Scientist: The target is a pyrin domain-containing protein from Cyprinodon variegatus.

Target sequence: MYSEENLSDFMDELTDDEFRRFKWHLKKETWNNIPPIKQAQLDKCDRLDTVDLMVQKYQLSGAATVMGIILEKQSRNDLINQTVSNLSPTRPI

Starting nanobody sequence: QVQLVESGGGLVQPGRSLRLSCAASGYTGIIPLMAWYRQAPGKQRELVASIGRRGKTNYADSVKGRFTISRDNGKNTVYLQMNSLKPEDTAVYYCNVLFLDYWGQGTQVTVSS

Folding the sequences together gives this model.
């Protein structure tokens, strides 16, 4: 359903701070028993390099899924920056 | 979680216009990329247009010059202005936040005489 152009457009819409935090989440993400992309690979990556690595690692559909997972985490991180978030894991429904 | 509500569809004659709206809720901050898709009977769902938070747009070739996507970042709302409608534009139209697996019910657009 999604294309590499969609992934690239998404990355282009991130601010530099959002992209840095995206890469921070990406190095921690284990998805479908595939280990995360390593820090050393990501440190050298711009936005397009990051799309290429994700597609190589997870294939196109997996890359799109992982982008969605990280987008959700970034949204919740904005809510959780308050001290009221005691950081209990929340189950998605 | 993100909820999407589409509206603005209807039955119109060829050559007329419709404006679709989609309100997204349950997302904190500005959604980076929003899109409209459509699905005609017996066909796969296809991308119609997308728009980023800074206003960069992409359109399917079949709608370029006739449709205009826009958004209101303060409300996380996306619009699709559909001019010069043709019978082949008949479909259920869905909005989507790219990469999130949340779809609304869609809004039916029917173009026939």

Colleague: Every structure and binding outcome here is computed, not measured.

Scientist: The first trial changes the binder's leucine 33, numbered sequentially along the chain, to phenylalanine. This CDR1 leucine rests against the target's Asp9 and Phe10. Does predicted binding survive intact?

Colleague: No, it weakens, and no reliable pose emerges. The ring may be too bulky here. The starting design remains the template, our best so far.

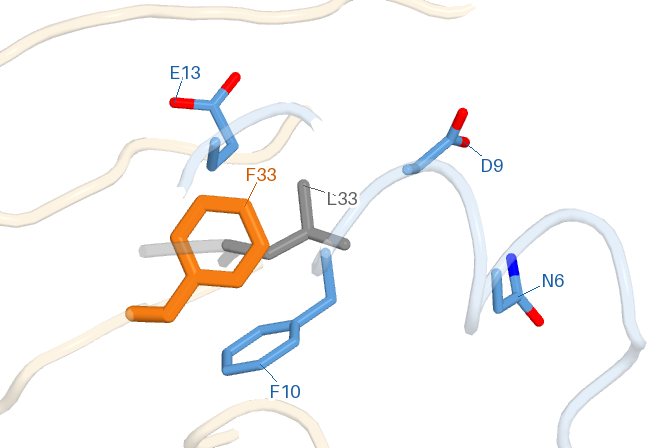
Leucine 33 to phenylalanine, with the old side chain gray, the new one orange, and target Asn6, Asp9, Phe10 and Glu13 blue. Here and below, any dashes link polar atoms that lie close in one sampled model; some don't hold up in repeat predictions, and the text doesn't count them.

Scientist: Next come arginine 53 to phenylalanine in CDR2 and leucine 100 to proline in CDR3. The arginine salt-bridges target Glu18 and its backbone hydrogen-bonds to Glu13, while the leucine contacts target Leu71 and Glu72. Is this a worse binder than the template?

Colleague: Yes, it is predicted to bind worse, with uncertain placement. Losing either the charge pair or the leucine's packing could be responsible.

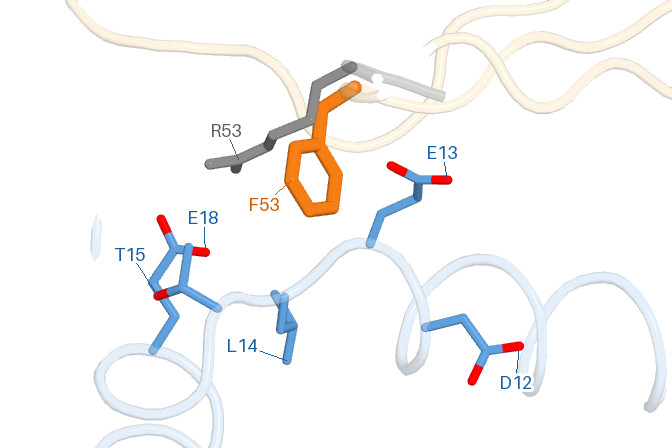
Arginine 53 to phenylalanine, overlaid on the template's pose near target Glu13 and Glu18.

Scientist: CDR2's glycine 52 only grazes target Glu13. Does changing it to proline make a weaker or stronger partner?

Colleague: Weaker, the predictions suggest, and without a dependable pose. Proline may restrict the backbone or crowd a tight spot.

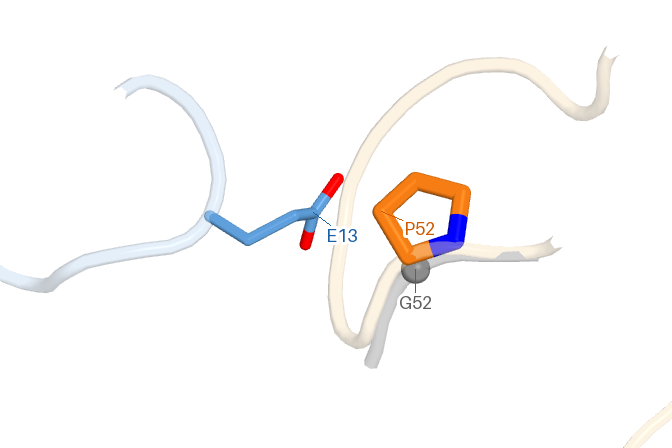
Glycine 52 to proline, overlaid on the template's pose beside target Glu13.

Scientist: Now proline 32 to tyrosine in CDR1, with leucine 98 to glutamate in CDR3. The proline lies against target Phe10 and Leu14, the leucine against target Tyr2 and Asn6. Gain, loss, or wash?

Colleague: A predicted loss, with no trustworthy contacts to inspect. Tyrosine might crowd the hydrophobic patch, or glutamate might be repelled by this acidic face.

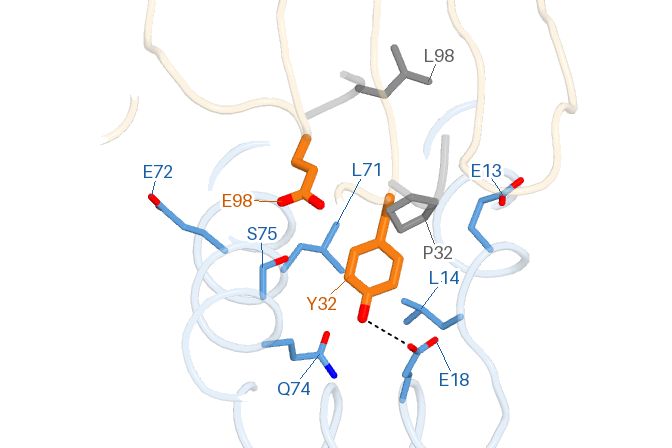
Proline 32 to tyrosine and leucine 98 to glutamate, with target residues including Leu14, Glu18 and Leu71.

Scientist: Asparagine 96 in CDR3 hydrogen-bonds to target Tyr2. I'm curious whether changing it to tryptophan holds the target more firmly.

Colleague: No, less firmly in the model, and the pose is unresolved. The large ring probably cannot take over asparagine's compact polar contact.

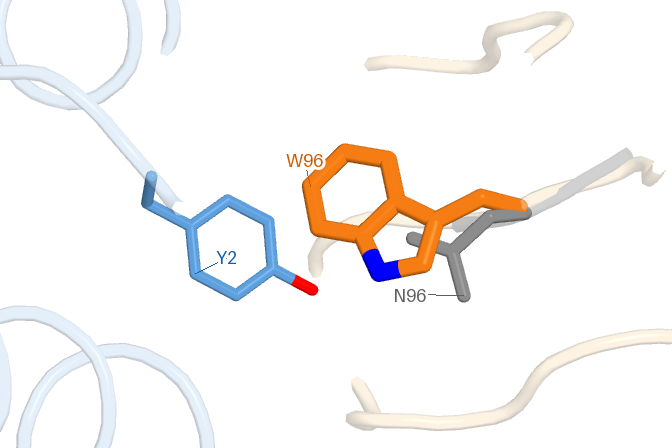
Asparagine 96 to tryptophan, overlaid on the template's pose beside target Tyr2.

Scientist: Could you tell me how binding shifts with proline 32 to tryptophan plus leucine 100 to proline? The first site touches target Phe10 and Leu14, the second Leu71 and Glu72.

Colleague: Computed binding shifts downward, with no clear docking arrangement. Extra bulk at 32 or a constrained CDR3 could explain it, but neither replacement is tested alone.

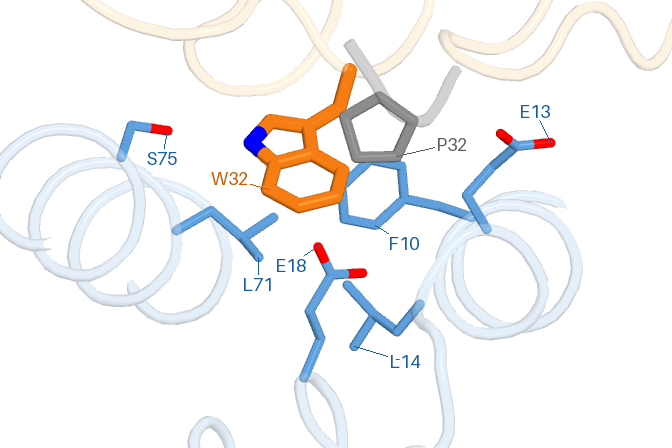
Proline 32 to tryptophan, with target residues including Phe10, Leu14 and Leu71.

Scientist: Within CDR2, take glycine 52 to alanine and asparagine 58 to isoleucine. The glycine brushes target Glu13, and the asparagine hydrogen-bonds to target Asp9. Does binding survive intact?

Colleague: No, it is expected to weaken, and the geometry is uncertain. Isoleucine's side chain cannot make that hydrogen bond, though alanine's added methyl may also matter.

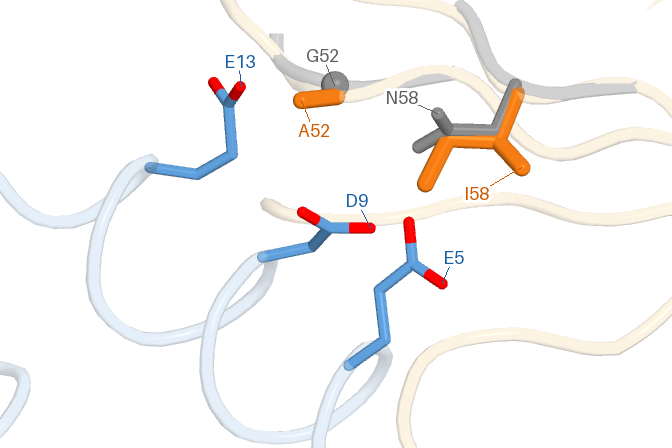
Asparagine 58 to isoleucine and glycine 52 to alanine, overlaid on the template's pose with target Glu5, Asp9 and Glu13.

Scientist: Glycine 29 in CDR1 has no consistent target contact. Is the binder worse after changing it to phenylalanine?

Colleague: No, it is predicted to bind better, and this becomes the template. Phe29 finds no lasting contact either, and binder Leu98 loses its packing against target Asn6, so the contacts don't explain the gain.

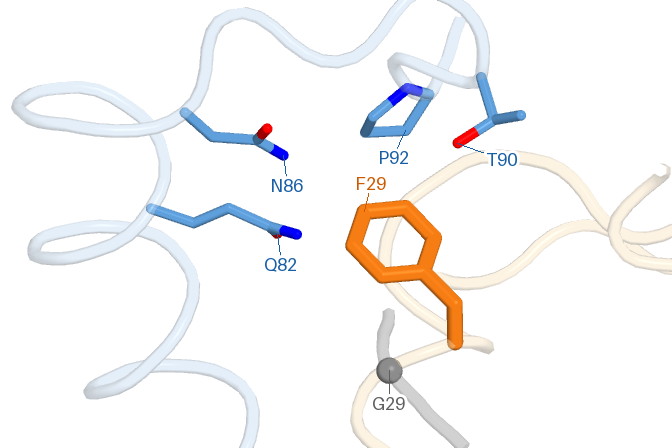
Glycine 29 to phenylalanine, with target Gln82, Asn86, Thr90 and Pro92.

Scientist: Then comes phenylalanine 29 to glutamine, at that same noncontacting site, with lysine 56 to tyrosine. This CDR2 lysine salt-bridges target Asp9. Weaker or stronger partner?

Colleague: Much weaker, it appears from the prediction, which yields no reliable pose. The variant gives up both the favorable phenylalanine and a charge pair, and their costs can't be separated.

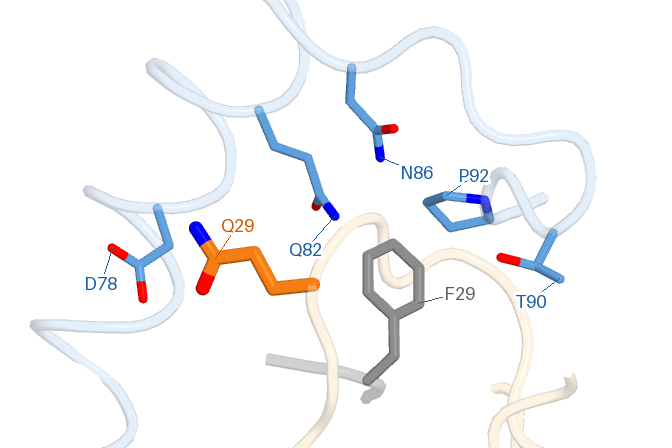
Phenylalanine 29 to glutamine, overlaid on the template's pose with target residues including Asp78, Gln82 and Asn86.

Scientist: A quick check on leucine 33 to lysine, where the leucine now touches target Asp9, Phe10 and Glu13: gain, loss, or wash?

Colleague: A large computed loss, with the placement unclear. Despite the neighboring acids, a positive charge doesn't help. Since phenylalanine also fares worse, this site seems to prefer a moderately sized hydrophobic side chain.

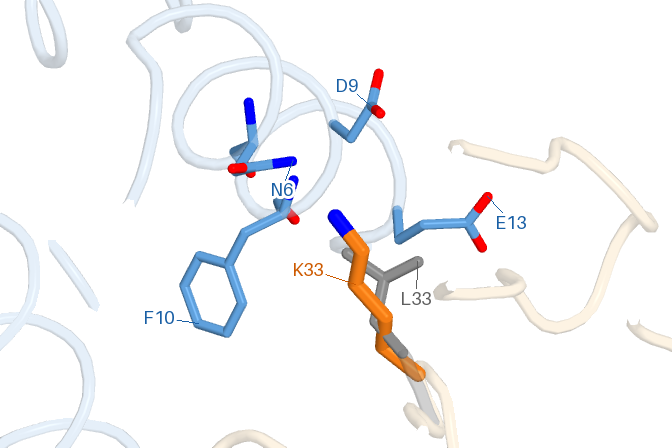
Leucine 33 to lysine, overlaid on the template's pose with target Asn6, Asp9, Phe10 and Glu13.

Scientist: Consider glycine 26 to methionine in CDR1 and phenylalanine 99 to valine in CDR3. The glycine has no regular contact, while the ring nestles among target Tyr2, Asn6, Leu7, Phe10, Ala64 and Met67. Is the target held more firmly?

Colleague: No, far less firmly as modelled, with no convincing pose. Valine probably underfills that largely hydrophobic pocket, although the methionine could contribute.

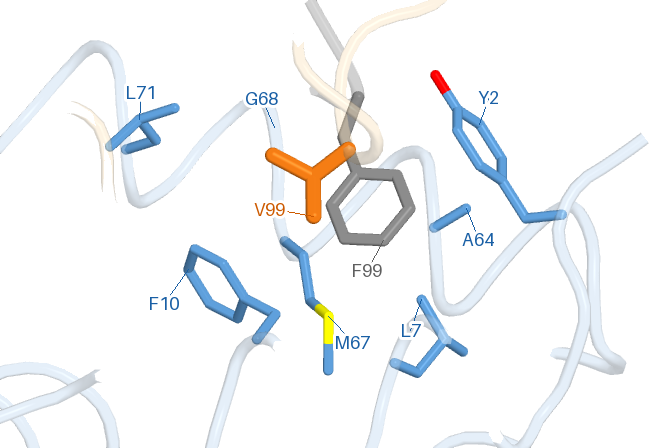
Phenylalanine 99 to valine, with target residues including Tyr2, Leu7, Phe10 and Met67.

Scientist: How does binding shift, if at all, with asparagine 58 to arginine? In this template, the asparagine hydrogen-bonds to target Glu5.

Colleague: Predicted binding shifts upward, and Arg58 joins the template. It lies against target Glu5 and forms a salt bridge with Asp9. Its length and positive charge seem well matched to this acidic stretch of helix.

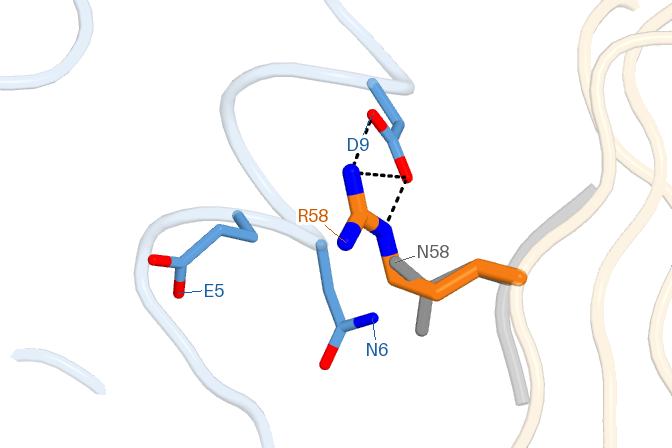
Asparagine 58 to arginine, with target Glu5, Asn6 and Asp9.

Scientist: Does binding survive phenylalanine 99 to histidine, in the pocket where the ring meets target Leu7, Phe10 and their neighbors?

Colleague: No, it weakens sharply in the prediction. His99 keeps only target Tyr2, and the pose shifts. Binder Tyr27 and Phe29 now touch target Leu71 in place of binder Leu100, among other rearrangements. A smaller, more polar ring apparently anchors poorly here.

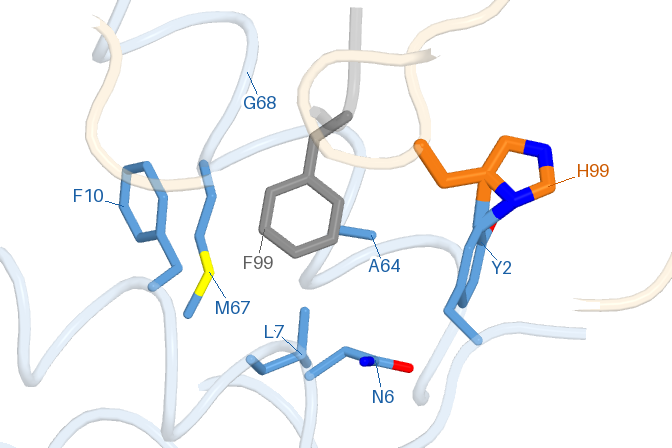
Phenylalanine 99 to histidine, with target residues including Tyr2, Leu7, Phe10 and Met67.

Scientist: Arginine 54 in CDR2 hydrogen-bonds to the backbone of target Asp12 and salt-bridges Glu13. Is the binder worse with proline there?

Colleague: Yes, it is expected to bind worse. Pro54 merely skims target Glu13. Binder Arg53 gains a salt bridge to that glutamate, and binder Tyr102 settles against target Glu72, but these seemingly don't repay the lost interactions.

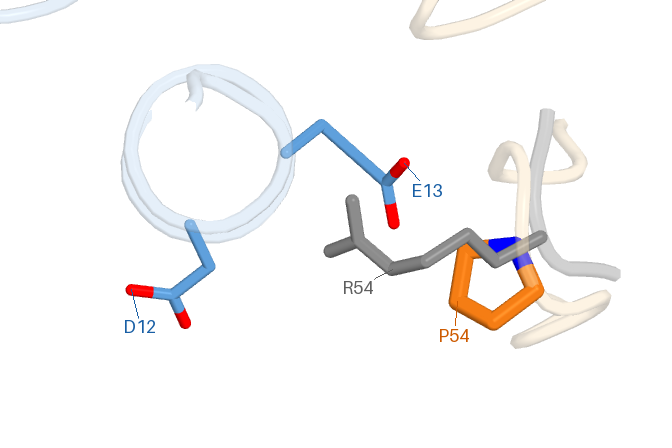
Arginine 54 to proline, with target Asp12 and Glu13.

Scientist: Next are tyrosine 27 to proline in CDR1 and aspartate 101 to asparagine in CDR3. The tyrosine leans on target Ser75, and the aspartate has no persistent contact. Weaker or stronger partner?

Colleague: Stronger, by the prediction, and both enter the template. Neither new residue touches the target consistently, so the contacts offer no explanation. Proline might stiffen its loop, or removing a negative charge might ease repulsion.

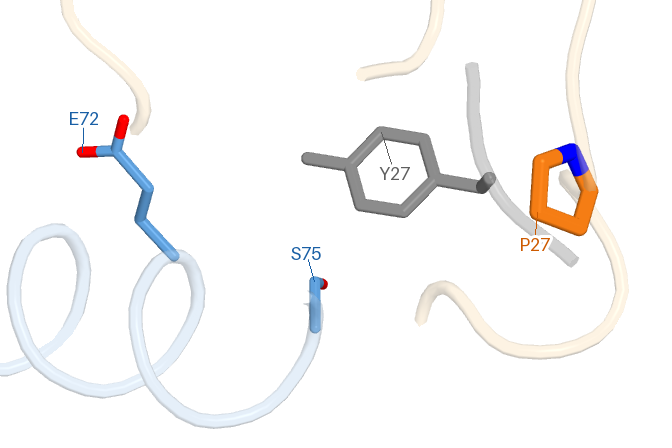
Tyrosine 27 to proline, with target Glu72 and Ser75.

Scientist: What about phenylalanine 99 to tyrosine, adding a hydroxyl to the ring that sits among target Leu7, Phe10 and Met67? Gain, loss, or wash?

Colleague: A large predicted loss. Tyr99 retains most of the packing and even hydrogen-bonds to the backbone of target Asn6 and Leu7. Elsewhere, binder Arg58 gains a salt bridge to target Glu5, but binder Arg54 loses its bridge to target Glu13, and binder Leu100 leaves target Gly68. The pocket may accommodate a polar group only at a cost those new bonds can't cover.

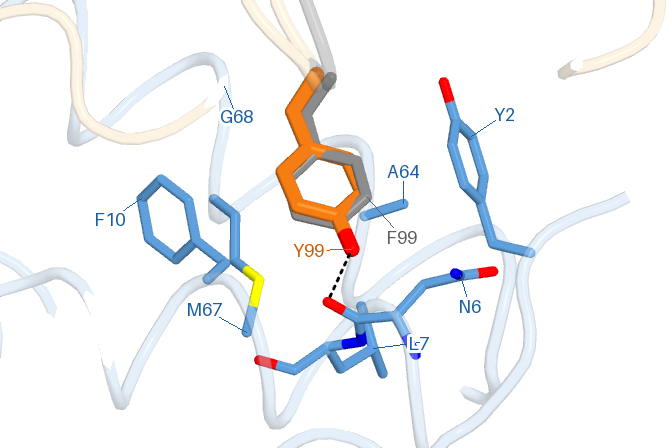
Phenylalanine 99 to tyrosine, with target residues including Asn6, Leu7, Phe10 and Met67.

Scientist: I'm curious about leucine 98 to lysine with phenylalanine 99 to methionine. The leucine now just brushes target Tyr2, Asn6 and Leu71, while the ring fills its usual pocket. Is the target bound more firmly?

Colleague: No, far less firmly in the model. Lys98 grazes target Tyr2, Asn6 and Phe10, and Met99 keeps the pocket contacts except Asn6. Binder Arg58 and Leu100 gain contacts, but binder Tyr37 lets go of target Tyr2, and binder Pro32 of target Leu14. Flexible methionine may substitute poorly for a flat ring, though lysine could share the blame.

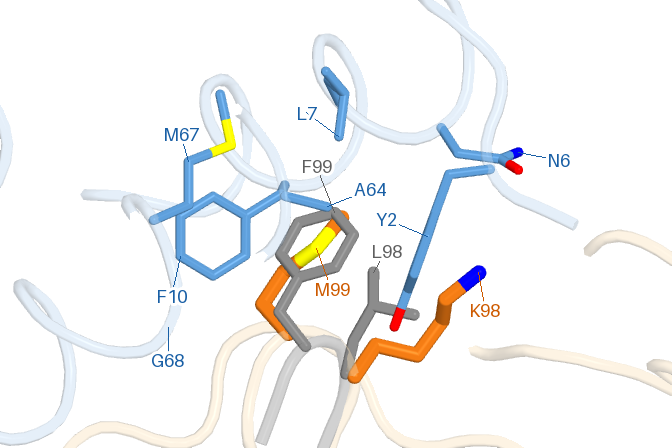
Phenylalanine 99 to methionine and leucine 98 to lysine, with target residues including Tyr2, Asn6 and Phe10.

Scientist: Could you tell me how binding shifts with glycine 52 to arginine and phenylalanine 99 to leucine? The glycine lightly touches target Glu13, and the ring occupies that same pocket.

Colleague: Computed binding shifts steeply downward, leaving no dependable pose. Arginine may not fit where glycine sits, or leucine may fill the pocket incompletely.

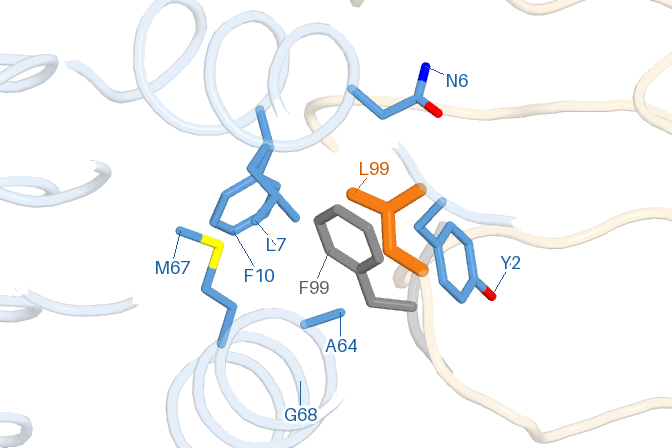
Phenylalanine 99 to leucine, with target residues including Tyr2, Leu7, Phe10 and Met67.

Scientist: Which design comes out best overall?

Colleague: The one carrying tyrosine 27 to proline, glycine 29 to phenylalanine, asparagine 58 to arginine and aspartate 101 to asparagine. It is predicted to bind far better than the start, with a confidently modelled interface.

Final sequence: QVQLVESGGGLVQPGRSLRLSCAASGPTFIIPLMAWYRQAPGKQRELVASIGRRGKTRYADSVKGRFTISRDNGKNTVYLQMNSLKPEDTAVYYCNVLFLNYWGQGTQVTVSS

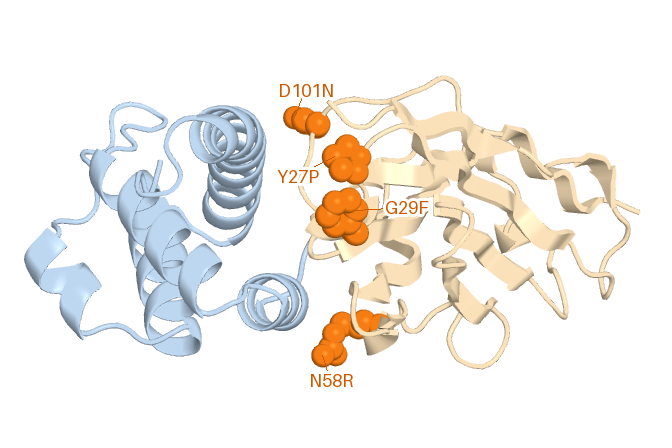
The final complex, with the target pale blue, the binder pale orange and side chains that differ from the start as orange spheres.

Scientist: So what does this target want from a binder?

Colleague: The predictions favor a hydrophobic center bordered by positive charge. Binder Phe99 fills the pocket around target Leu7, Phe10, Ala64 and Met67. The binder's compact, nonpolar Pro32, Leu33 and Leu100 cover target Phe10, Leu14 and Leu71. Its framework Tyr37 and Leu47 meet target Tyr2, and its Tyr102 hydrogen-bonds to target Glu72.

CDR2 supplies the charge: Arg53 pairs with target Glu18, Arg54 with target Glu13, and Lys56 and Arg58 with target Asp9. Binder Phe29 and the combination of Pro27 and Asn101 are also favored, despite lacking stable contacts.

The predictions argue against polar rings at binder position 99, phenylalanine or lysine at 33, proline at 52 or 54, and tryptophan at 96. Above all, they favor keeping Phe99, since every variant that replaces it, alone or alongside another replacement, fares far worse.